Student: The site on this target, an N-acetyltransferase domain-containing protein from Bacteroidota, spreads over strands and loops where acidic and basic side chains mingle with a few aromatic rings. How can a nanobody fit such mixed chemistry, when a charge that suits one neighbor may repel the next?

The target sequence is: MEIKHFNGDKKGQFEAFSDEEKAGLMTYKWYDDHCITIDHTEVYSSFEGKGVGKKLIVEGVAYARKNDLKIRPTCPFAKKYLERTSDYDDVLY

The starting nanobody is: QVQLQESGGGLVQPGGSLRLSCAASGSIFIITQIGWYRQDPGKGRELVALIDHDDEAEYAGSVKGRFTISRDNAKNTVYLEMSSLKPEDTAVYYCNAVGTDDNNDVFAFWGQGTQVTVSS

Backbone model:
Amino acid sequence: MEIKHFNGDKKGQFEAFSDEEKAGLMTYKWYDDHCITIDHTEVYSSFEGKGVGKKLIVEGVAYARKNDLKIRPTCPFAKKYLERTSDYDDVLY
Amino acid sequence: QVQLQESGGGLVQPGGSLRLSCAASGSIFIITQIGWYRQDPGKGRELVALIDHDDEAEYAGSVKGRFTISRDNAKNTVYLEMSSLKPEDTAVYYCNAVGTDDNNDVFAFWGQGTQVTVSS
Repeated sequence: MEIKHFNGDKKGQFEAFSDEEKAGLMTYKWYDDHCITIDHTEVYSSFEGKGVGKKLIVEGVAYARKNDLKIRPTCPFAKKYLERTSDYDDVLY
Repeated sequence: QVQLQESGGGLVQPGGSLRLSCAASGSIFIITQIGWYRQDPGKGRELVALIDHDDEAEYAGSVKGRFTISRDNAKNTVYLEMSSLKPEDTAVYYCNAVGTDDNNDVFAFWGQGTQVTVSS
């Protein structure tokens, strides 16, 4: 499963692909120059139960760490995942 | 079930322009995002432009300033206006729609693709 990252001026997204099929989507909006808001996470119905949501968030965290960004997790899945442990305190806003 | 039909591809000289259309038909879904992707032979599909439910558009850096995505909700059609075309824009262009059904299940739909060739 491959995660592809698209970053635009105001927003971006991470897409999970299984071969050429979309498996999931995580979107974000730029809050400021150093912070993104992760506002939506979807796992497409045929890919439920395969850890797609986790893979998407892990890629978002890696992006934030590499670029010295903070994450505002407003979508429920991302918020729960990032806040359930202290492992992500370095990227939480 | 949603069906997507691309059109408007063709052969054009460098510096030229094309307008791609993506017409949606079929069963009613709530469409949350529509995007244009392109694919070179032997490679994966690359997101080129997207438009979301708020009609906010974003573009890949390689096409920014040259391509414009727009939507006509009355015609259920999304357009990609391409200008200042370069040989590197040669690809099959696909539209993709993401939507939800009555059960909040999320699906993605692909068109069959339209060839754009930029060559002298």

Tutor: We can examine that through mutations, comparing each candidate with the best design so far. Every structure and outcome here is computed by a prediction model, with nothing measured in a lab. Numbering runs sequentially along each chain rather than following an antibody scheme.

Student: Take Leu50→Ile/Asp52→Arg, in the binder's CDR2 loop. The starting design has no reliable placement on the target, so neither residue has known contacts. Would the complex be more or less stable?

Tutor: Less stable, by prediction. This candidate also lacks a dependable pose, so contacts cannot explain the drop, and neither mutation can be singled out.

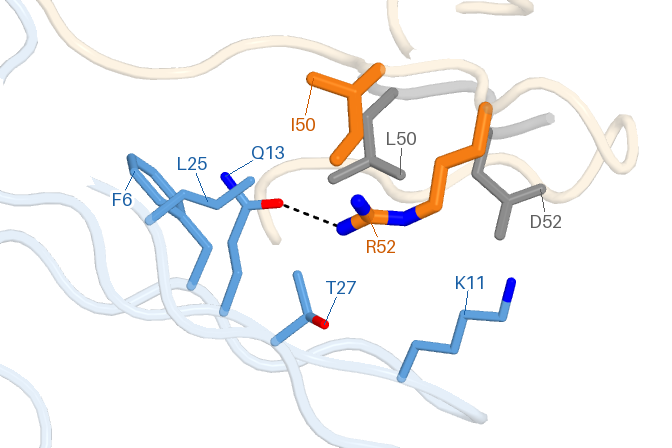
Leu50→Ile/Asp52→Arg with target Phe6, Lys11 and Gln13, showing old side chains in gray, new ones in orange and target residues in blue. The close-ups each come from a single predicted structure, whose polar contacts are dashed; the discussion ignores those that don't recur across predictions.

Student: Ala108 in CDR3 likewise has no known partner. Is the Ala108→Ser variant worse at binding?

Tutor: No, it is predicted to be better, and we keep it. A credible pose appears, with Ser108 grazing the target's Lys22 and Tyr44. A small hydroxyl may suit those polar neighbors, though such light contact hardly explains the whole change.

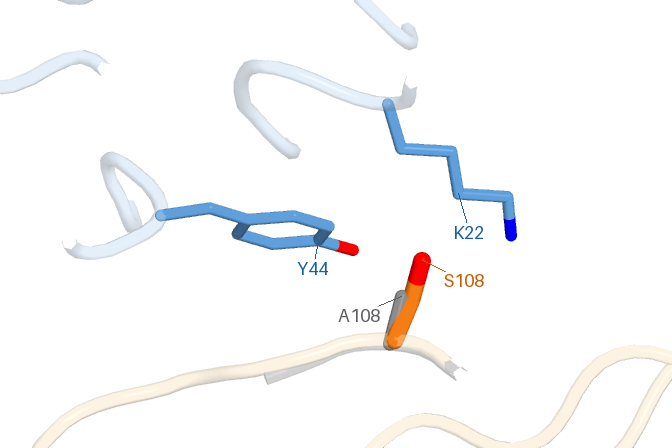
Ala108→Ser with target Lys22 and Tyr44.

Student: In that pose, the binder's Glu58 in CDR2 rests against target Phe6, Gly8 and Lys11. It hydrogen-bonds to the backbone of Asp9, Lys10 and Lys11, but lies near Asp9's negative charge. Is the design a worse binder after Glu58→Arg?

Tutor: Yes, it is expected to bind worse, and its placement becomes uncertain. Arginine would remove the repulsion, but it cannot accept hydrogen bonds from backbone NH groups as a carboxylate can, which probably matters more.

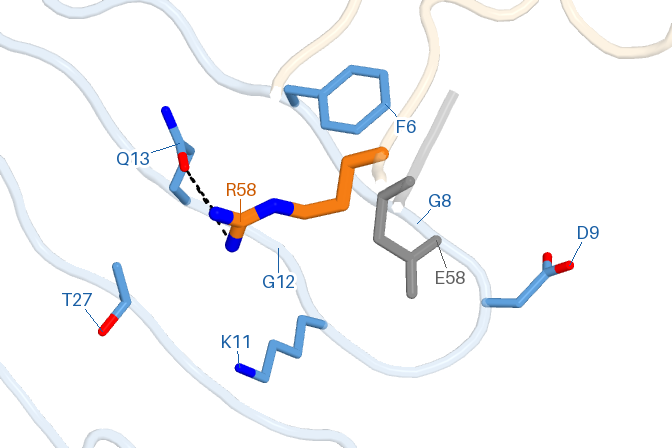
Glu58→Arg with target Phe6, Gly8, Asp9 and Lys11.

Student: Binder Ser108 only brushes the target's Lys22 and Tyr44. Should I worry that Ser108→Glu might wreck binding?

Tutor: Yes, binding is predicted to worsen sharply, and no reliable pose remains. A nearby lysine does not guarantee a salt bridge. Glutamate may be too long, or too costly to strip of water here.

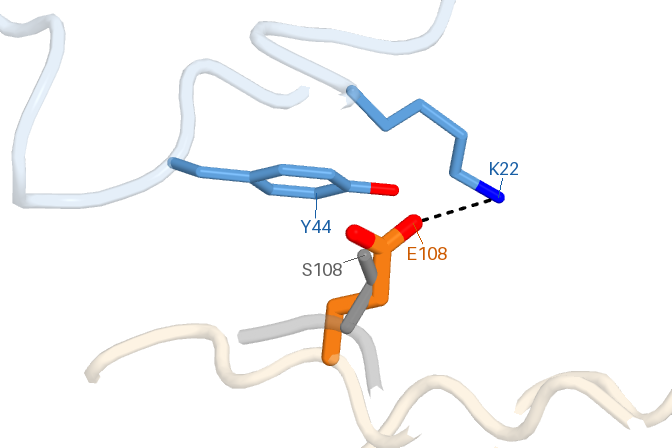
Ser108→Glu with target Lys22 and Tyr44.

Student: The binder's Asn96, in CDR3, lies against target Lys22 and hydrogen-bonds to it, with Ser108 close by. Does Asn96→Lys/Ser108→Tyr compromise binding?

Tutor: Yes, severely, in the prediction, leaving no trustworthy pose. Lys96 could repel Lys22 and Tyr108 could crowd the area, but this pair cannot separate those effects.

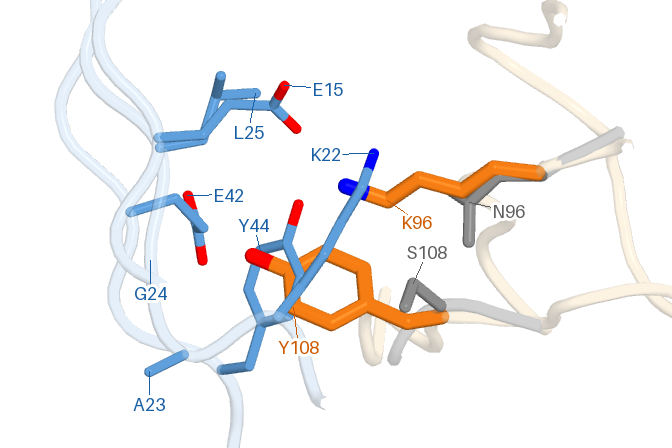
Asn96→Lys/Ser108→Tyr laid onto the earlier design's pose, with target Glu15, Lys22, Glu42 and Tyr44.

Student: Val106 in CDR3 sits against target Glu42 and Tyr44, and its backbone hydrogen-bonds to Ser45. Is Val106→Ala beneficial, detrimental or neutral?

Tutor: Beneficial, as modelled, and it is carried forward. Alanine keeps the same partners. Elsewhere, binder Ser108 settles against Lys22 and the backbone of binder Glu56 bonds to Lys11, while binder Asp105 leaves Ser45. Backbone bonds need no large side chain, so trimming it may let the loop seat better.

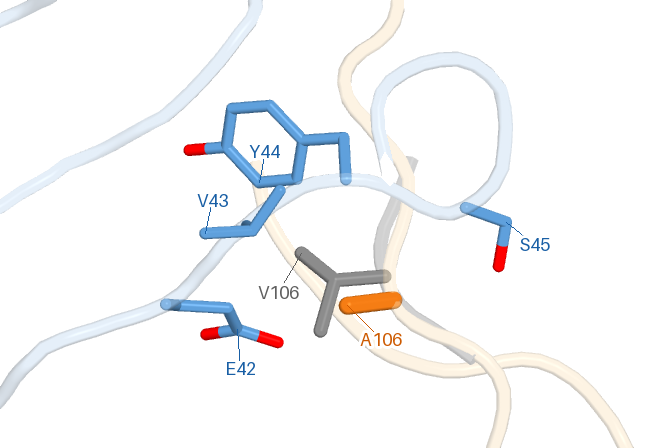
Val106→Ala with target Glu42, Tyr44 and Ser45.

Student: Binder Asn96 still packs against and bonds to target Lys22. With Asn96→Ala, would the complex be more or less stable?

Tutor: Much less stable, the model suggests, with no convincing pose. Both alanine and the earlier lysine lack an amide oxygen to accept a bond from Lys22, which points to that bond as an anchor.

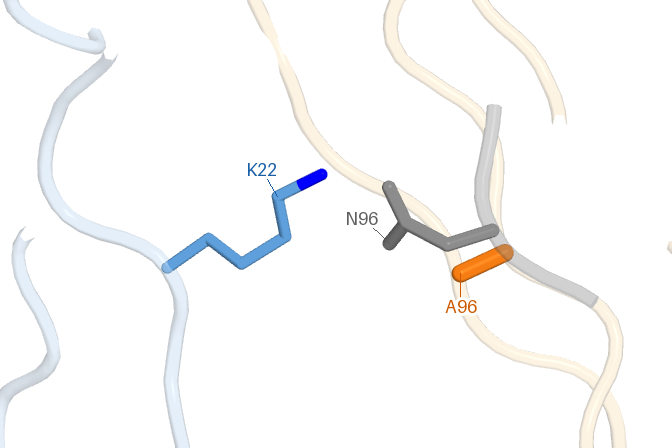
Asn96→Ala with target Lys22.

Student: Thr100 in CDR3 has no consistent contact with the target. Is the Thr100→Arg variant worse at binding?

Tutor: No, predicted binding improves, so it joins the design. Arg100 forms a salt bridge with target Glu42. Its long, positive side chain apparently reaches a partner that threonine cannot.

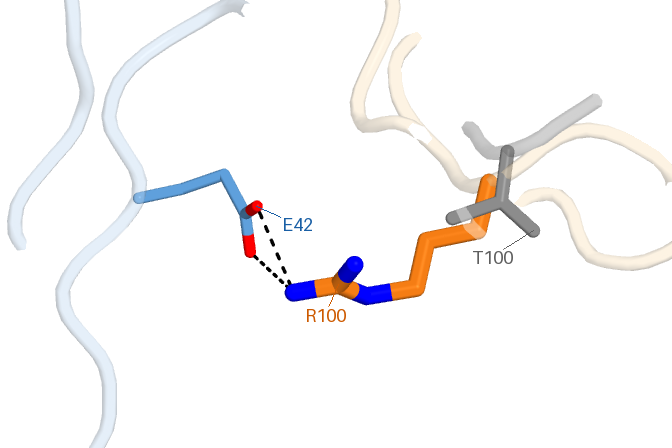
Thr100→Arg with target Glu42.

Student: Binder Glu58 holds the backbone of the target's Asp9 to Lys11 loop. Does the design bind worse after Glu58→Asp?

Tutor: Yes, it is computed to bind worse. Asp58 still touches Phe6 and Lys11, but loses Gly8 and keeps only the backbone bond to Asp9. The charge is unchanged, so the shorter reach is the likely cause.

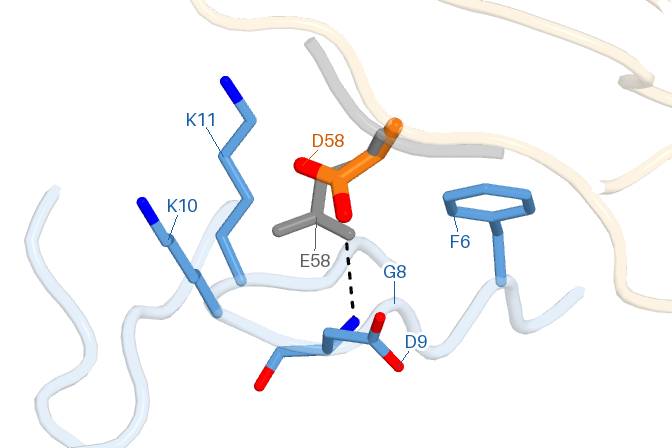
Glu58→Asp with target Phe6, Gly8, Asp9, Lys10 and Lys11.

Student: Glu56 in CDR2 just skims target Lys11, and Gly99 in CDR3 has no steady partner. Should Glu56→Asp/Gly99→Ala worry me?

Tutor: No, it is predicted to enhance binding, and both mutations stay. Asp56 still skims Lys11 and Ala99 has no steady partner either. The only new feature is binder Asp105 approaching the like-charged target Glu48, so contacts do not explain the gain. Alanine might stiffen the loop, but neither mutation can take the credit alone.

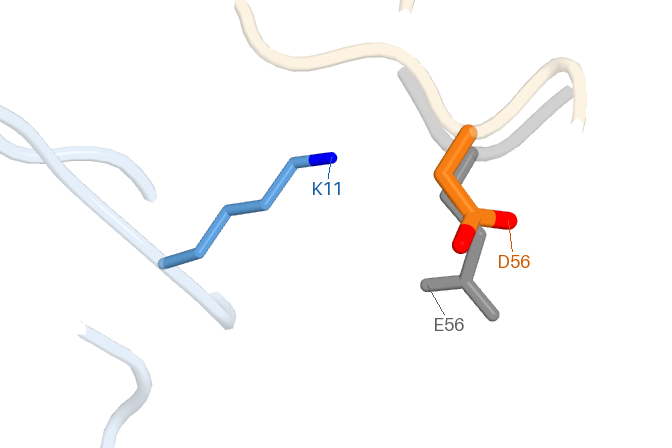
Glu56→Asp, with target Lys11.

Student: The binder's Asp52 now has a salt bridge with target Lys11. Does Asp52→Arg, on its own, compromise binding?

Tutor: Yes, predicted binding falls steeply and the pose becomes unreliable. Swapping the charge presumably turns attraction to Lys11 into repulsion.

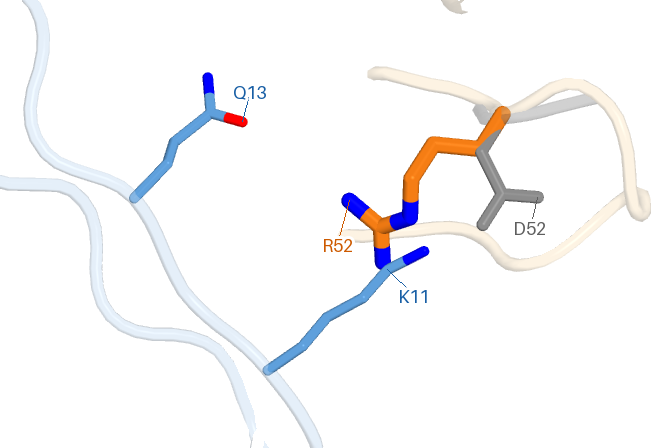
Asp52→Arg laid onto the earlier design's pose, with target Lys11 and Gln13.

Student: Binder Glu58 has the same grip on the target loop in this updated design. How would you label Glu58→Asp here: beneficial, detrimental or neutral?

Tutor: Strongly detrimental, by prediction. This time Asp58 keeps the packing and the backbone bonds to Asp9 and Lys10, but misses the one to Lys11. That bond is lost in both aspartate candidates, suggesting that glutamate's extra carbon is needed to engage the whole loop.

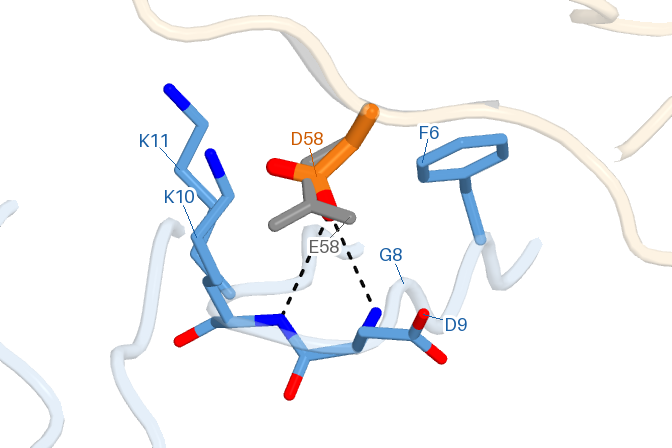
Glu58→Asp in the updated design, with target Phe6, Gly8, Asp9, Lys10 and Lys11.

Student: Phe107 in CDR3 leans on target Ser45. Would Phe107→Tyr make the complex more or less stable?

Tutor: About equally stable in the model, so phenylalanine stays. Tyr107 leans on Ser45 too, and binder Arg100 picks up a hydrogen bond to target His40 without evident benefit. The added hydroxyl seems merely tolerated.

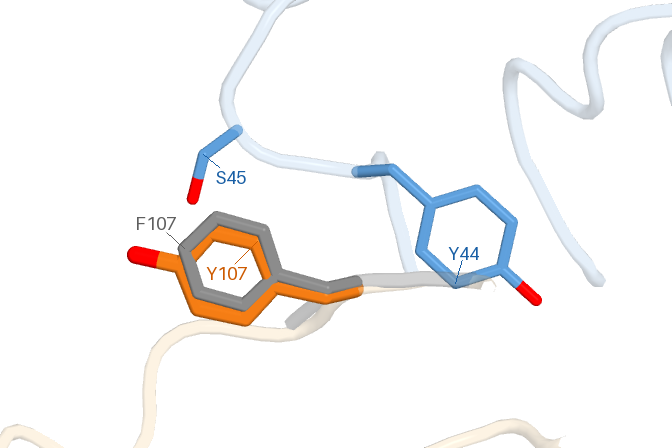
Phe107→Tyr with target Tyr44 and Ser45.

Student: At that same contact with Ser45, is the Phe107→Leu variant worse at binding?

Tutor: Yes, it is predicted to be worse. Leu107 only grazes Tyr44 and Ser45, and the binder's framework Trp110 loses its hydrogen bond to the backbone of target Glu20. Since tyrosine serves and leucine falls short, a broad, flat ring probably helps seat this stretch.

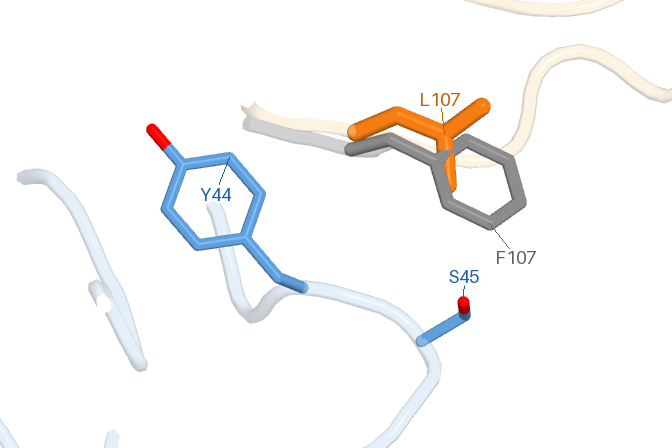
Phe107→Leu with target Tyr44 and Ser45.

Student: Binder Ser108 now packs against target Lys22 and Tyr44. Is the design a worse binder after Ser108→Asp?

Tutor: Yes, far worse by prediction. Asp108 keeps both neighbors, yet forms no salt bridge with Lys22. Arg100 gains the His40 bond, while Trp110 loses its bond to Glu20. With both acids faring badly, this position seems to want a small, uncharged polar group.

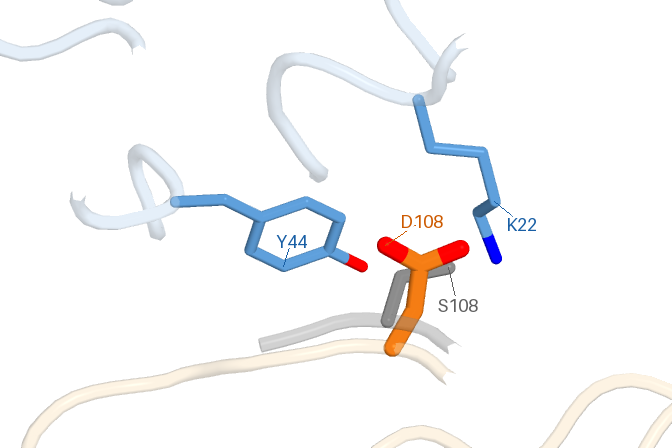
Ser108→Asp with target Lys22 and Tyr44.

Student: Leu50 in CDR2 rests on the ring of target Phe6. Should I fear for binding with Leu50→Gln?

Tutor: Yes, it is expected to weaken greatly. Gln50 trades Phe6 for a hydrogen bond to target Gln13, and binder Glu46 gains a salt bridge with Lys4. But binder Gln33 loses its own bond to Gln13, Arg45 its backbone bond to Lys4, and Glu58 its contact with Gly8. New polar links apparently cannot repay the lost hydrophobic packing and disturbed neighbors.

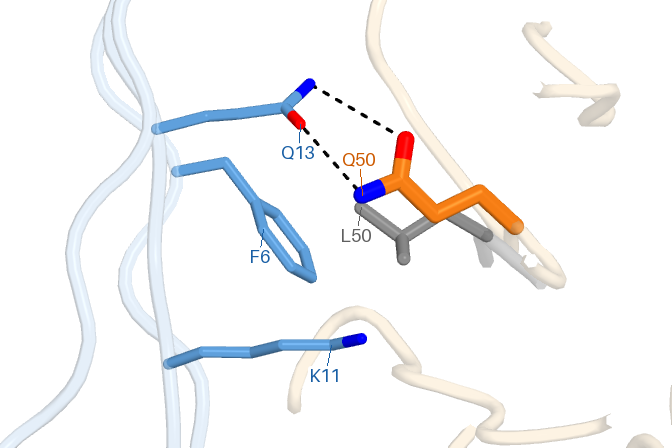
Leu50→Gln with target Phe6, Lys11 and Gln13.

Student: Does Leu50→Ile, at the same contact with Phe6, compromise binding?

Tutor: Yes, the prediction is worse. Ile50 still meets Phe6, but the binder's framework Tyr37 no longer packs against target Lys22. Isoleucine branches closer to the backbone and may shift the fit, so shape seems to count alongside hydrophobicity.

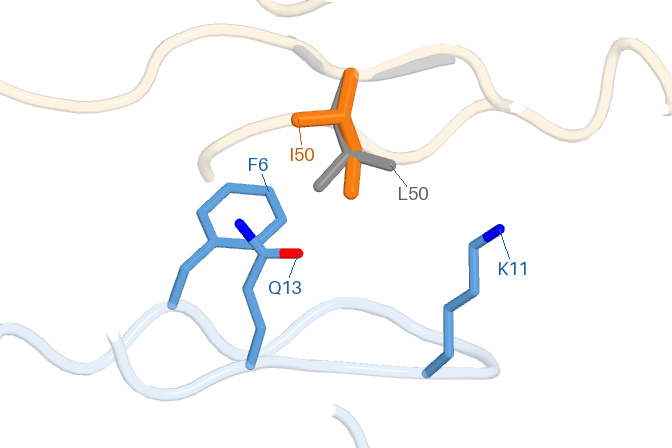
Leu50→Ile with target Phe6, Lys11 and Gln13.

Student: Binder Arg100 pairs with target Glu42. Is Arg100→Lys beneficial, detrimental or neutral?

Tutor: Neutral, as computed, and arginine remains. Lys100 makes the same salt bridge, so either long, positive side chain appears sufficient.

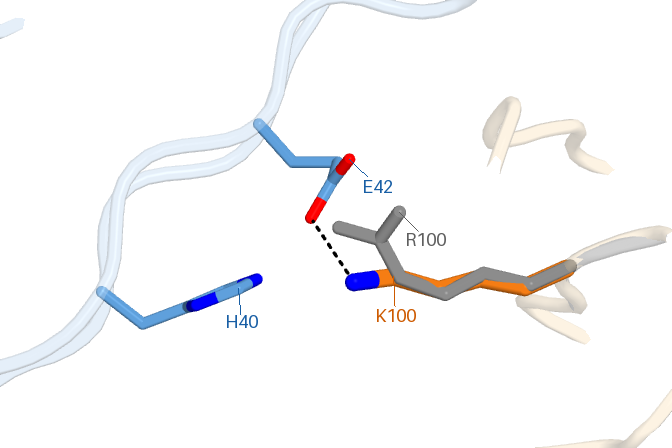
Arg100→Lys with target His40 and Glu42.

Student: If Arg100→Tyr replaced that partner of Glu42, would the complex be more or less stable?

Tutor: Less stable, according to the model. Tyr100 lies against Glu42 and hydrogen-bonds to target His40, but the salt bridge is gone. Arginine and lysine both outdo it, which suggests that charge is what matters.

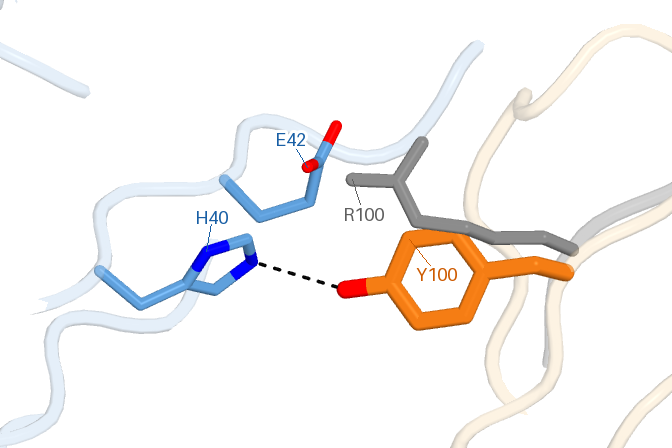
Arg100→Tyr with target His40 and Glu42.

Student: Which design comes out best overall?

Tutor: The one carrying Glu56→Asp/Gly99→Ala/Thr100→Arg/Val106→Ala/Ser108, the serine coming from Ala108→Ser. It is predicted to bind far better than the starting design, although confidence in its interface is only moderate.

Its sequence is: QVQLQESGGGLVQPGGSLRLSCAASGSIFIITQIGWYRQDPGKGRELVALIDHDDDAEYAGSVKGRFTISRDNAKNTVYLEMSSLKPEDTAVYYCNAVARDDNNDAFSFWGQGTQVTVSS

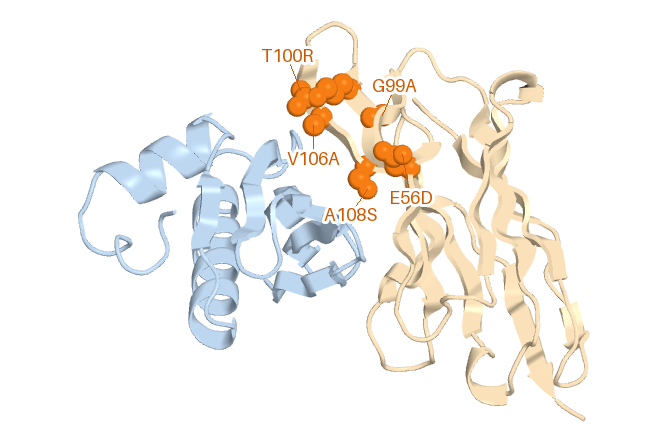
The whole final complex, with the target in pale blue, the binder in pale orange and side chains that differ from the start as orange spheres.

Student: So what does this target want from a binder?

Tutor: In CDR2, the predictions favor Leu50 against target Phe6, an acidic Asp52 facing Lys11, and Glu58, long enough to bond along the backbone from Asp9 to Lys11. In CDR3, they favor Asn96 bonding to target Lys22, arginine or lysine at 100 for Glu42, a small Ala106 with its backbone paired to Ser45, an aromatic ring at 107, and serine at 108 beside Lys22 and Tyr44. Asp56 and Ala99 are supported only as a pair. The binder's framework also contributes, with Tyr37 and Trp110 against Lys22 and Arg45 paired with Glu20, though no mutation probes these directly.

The predictions argue against reversing the charge at 52 or 58, shortening Glu58, removing the amide at 96, dropping the positive charge at 100 or the ring at 107, placing an acid at 108, and replacing Leu50 with a polar or differently branched residue. Charge appears to help where its reach and geometry also fit.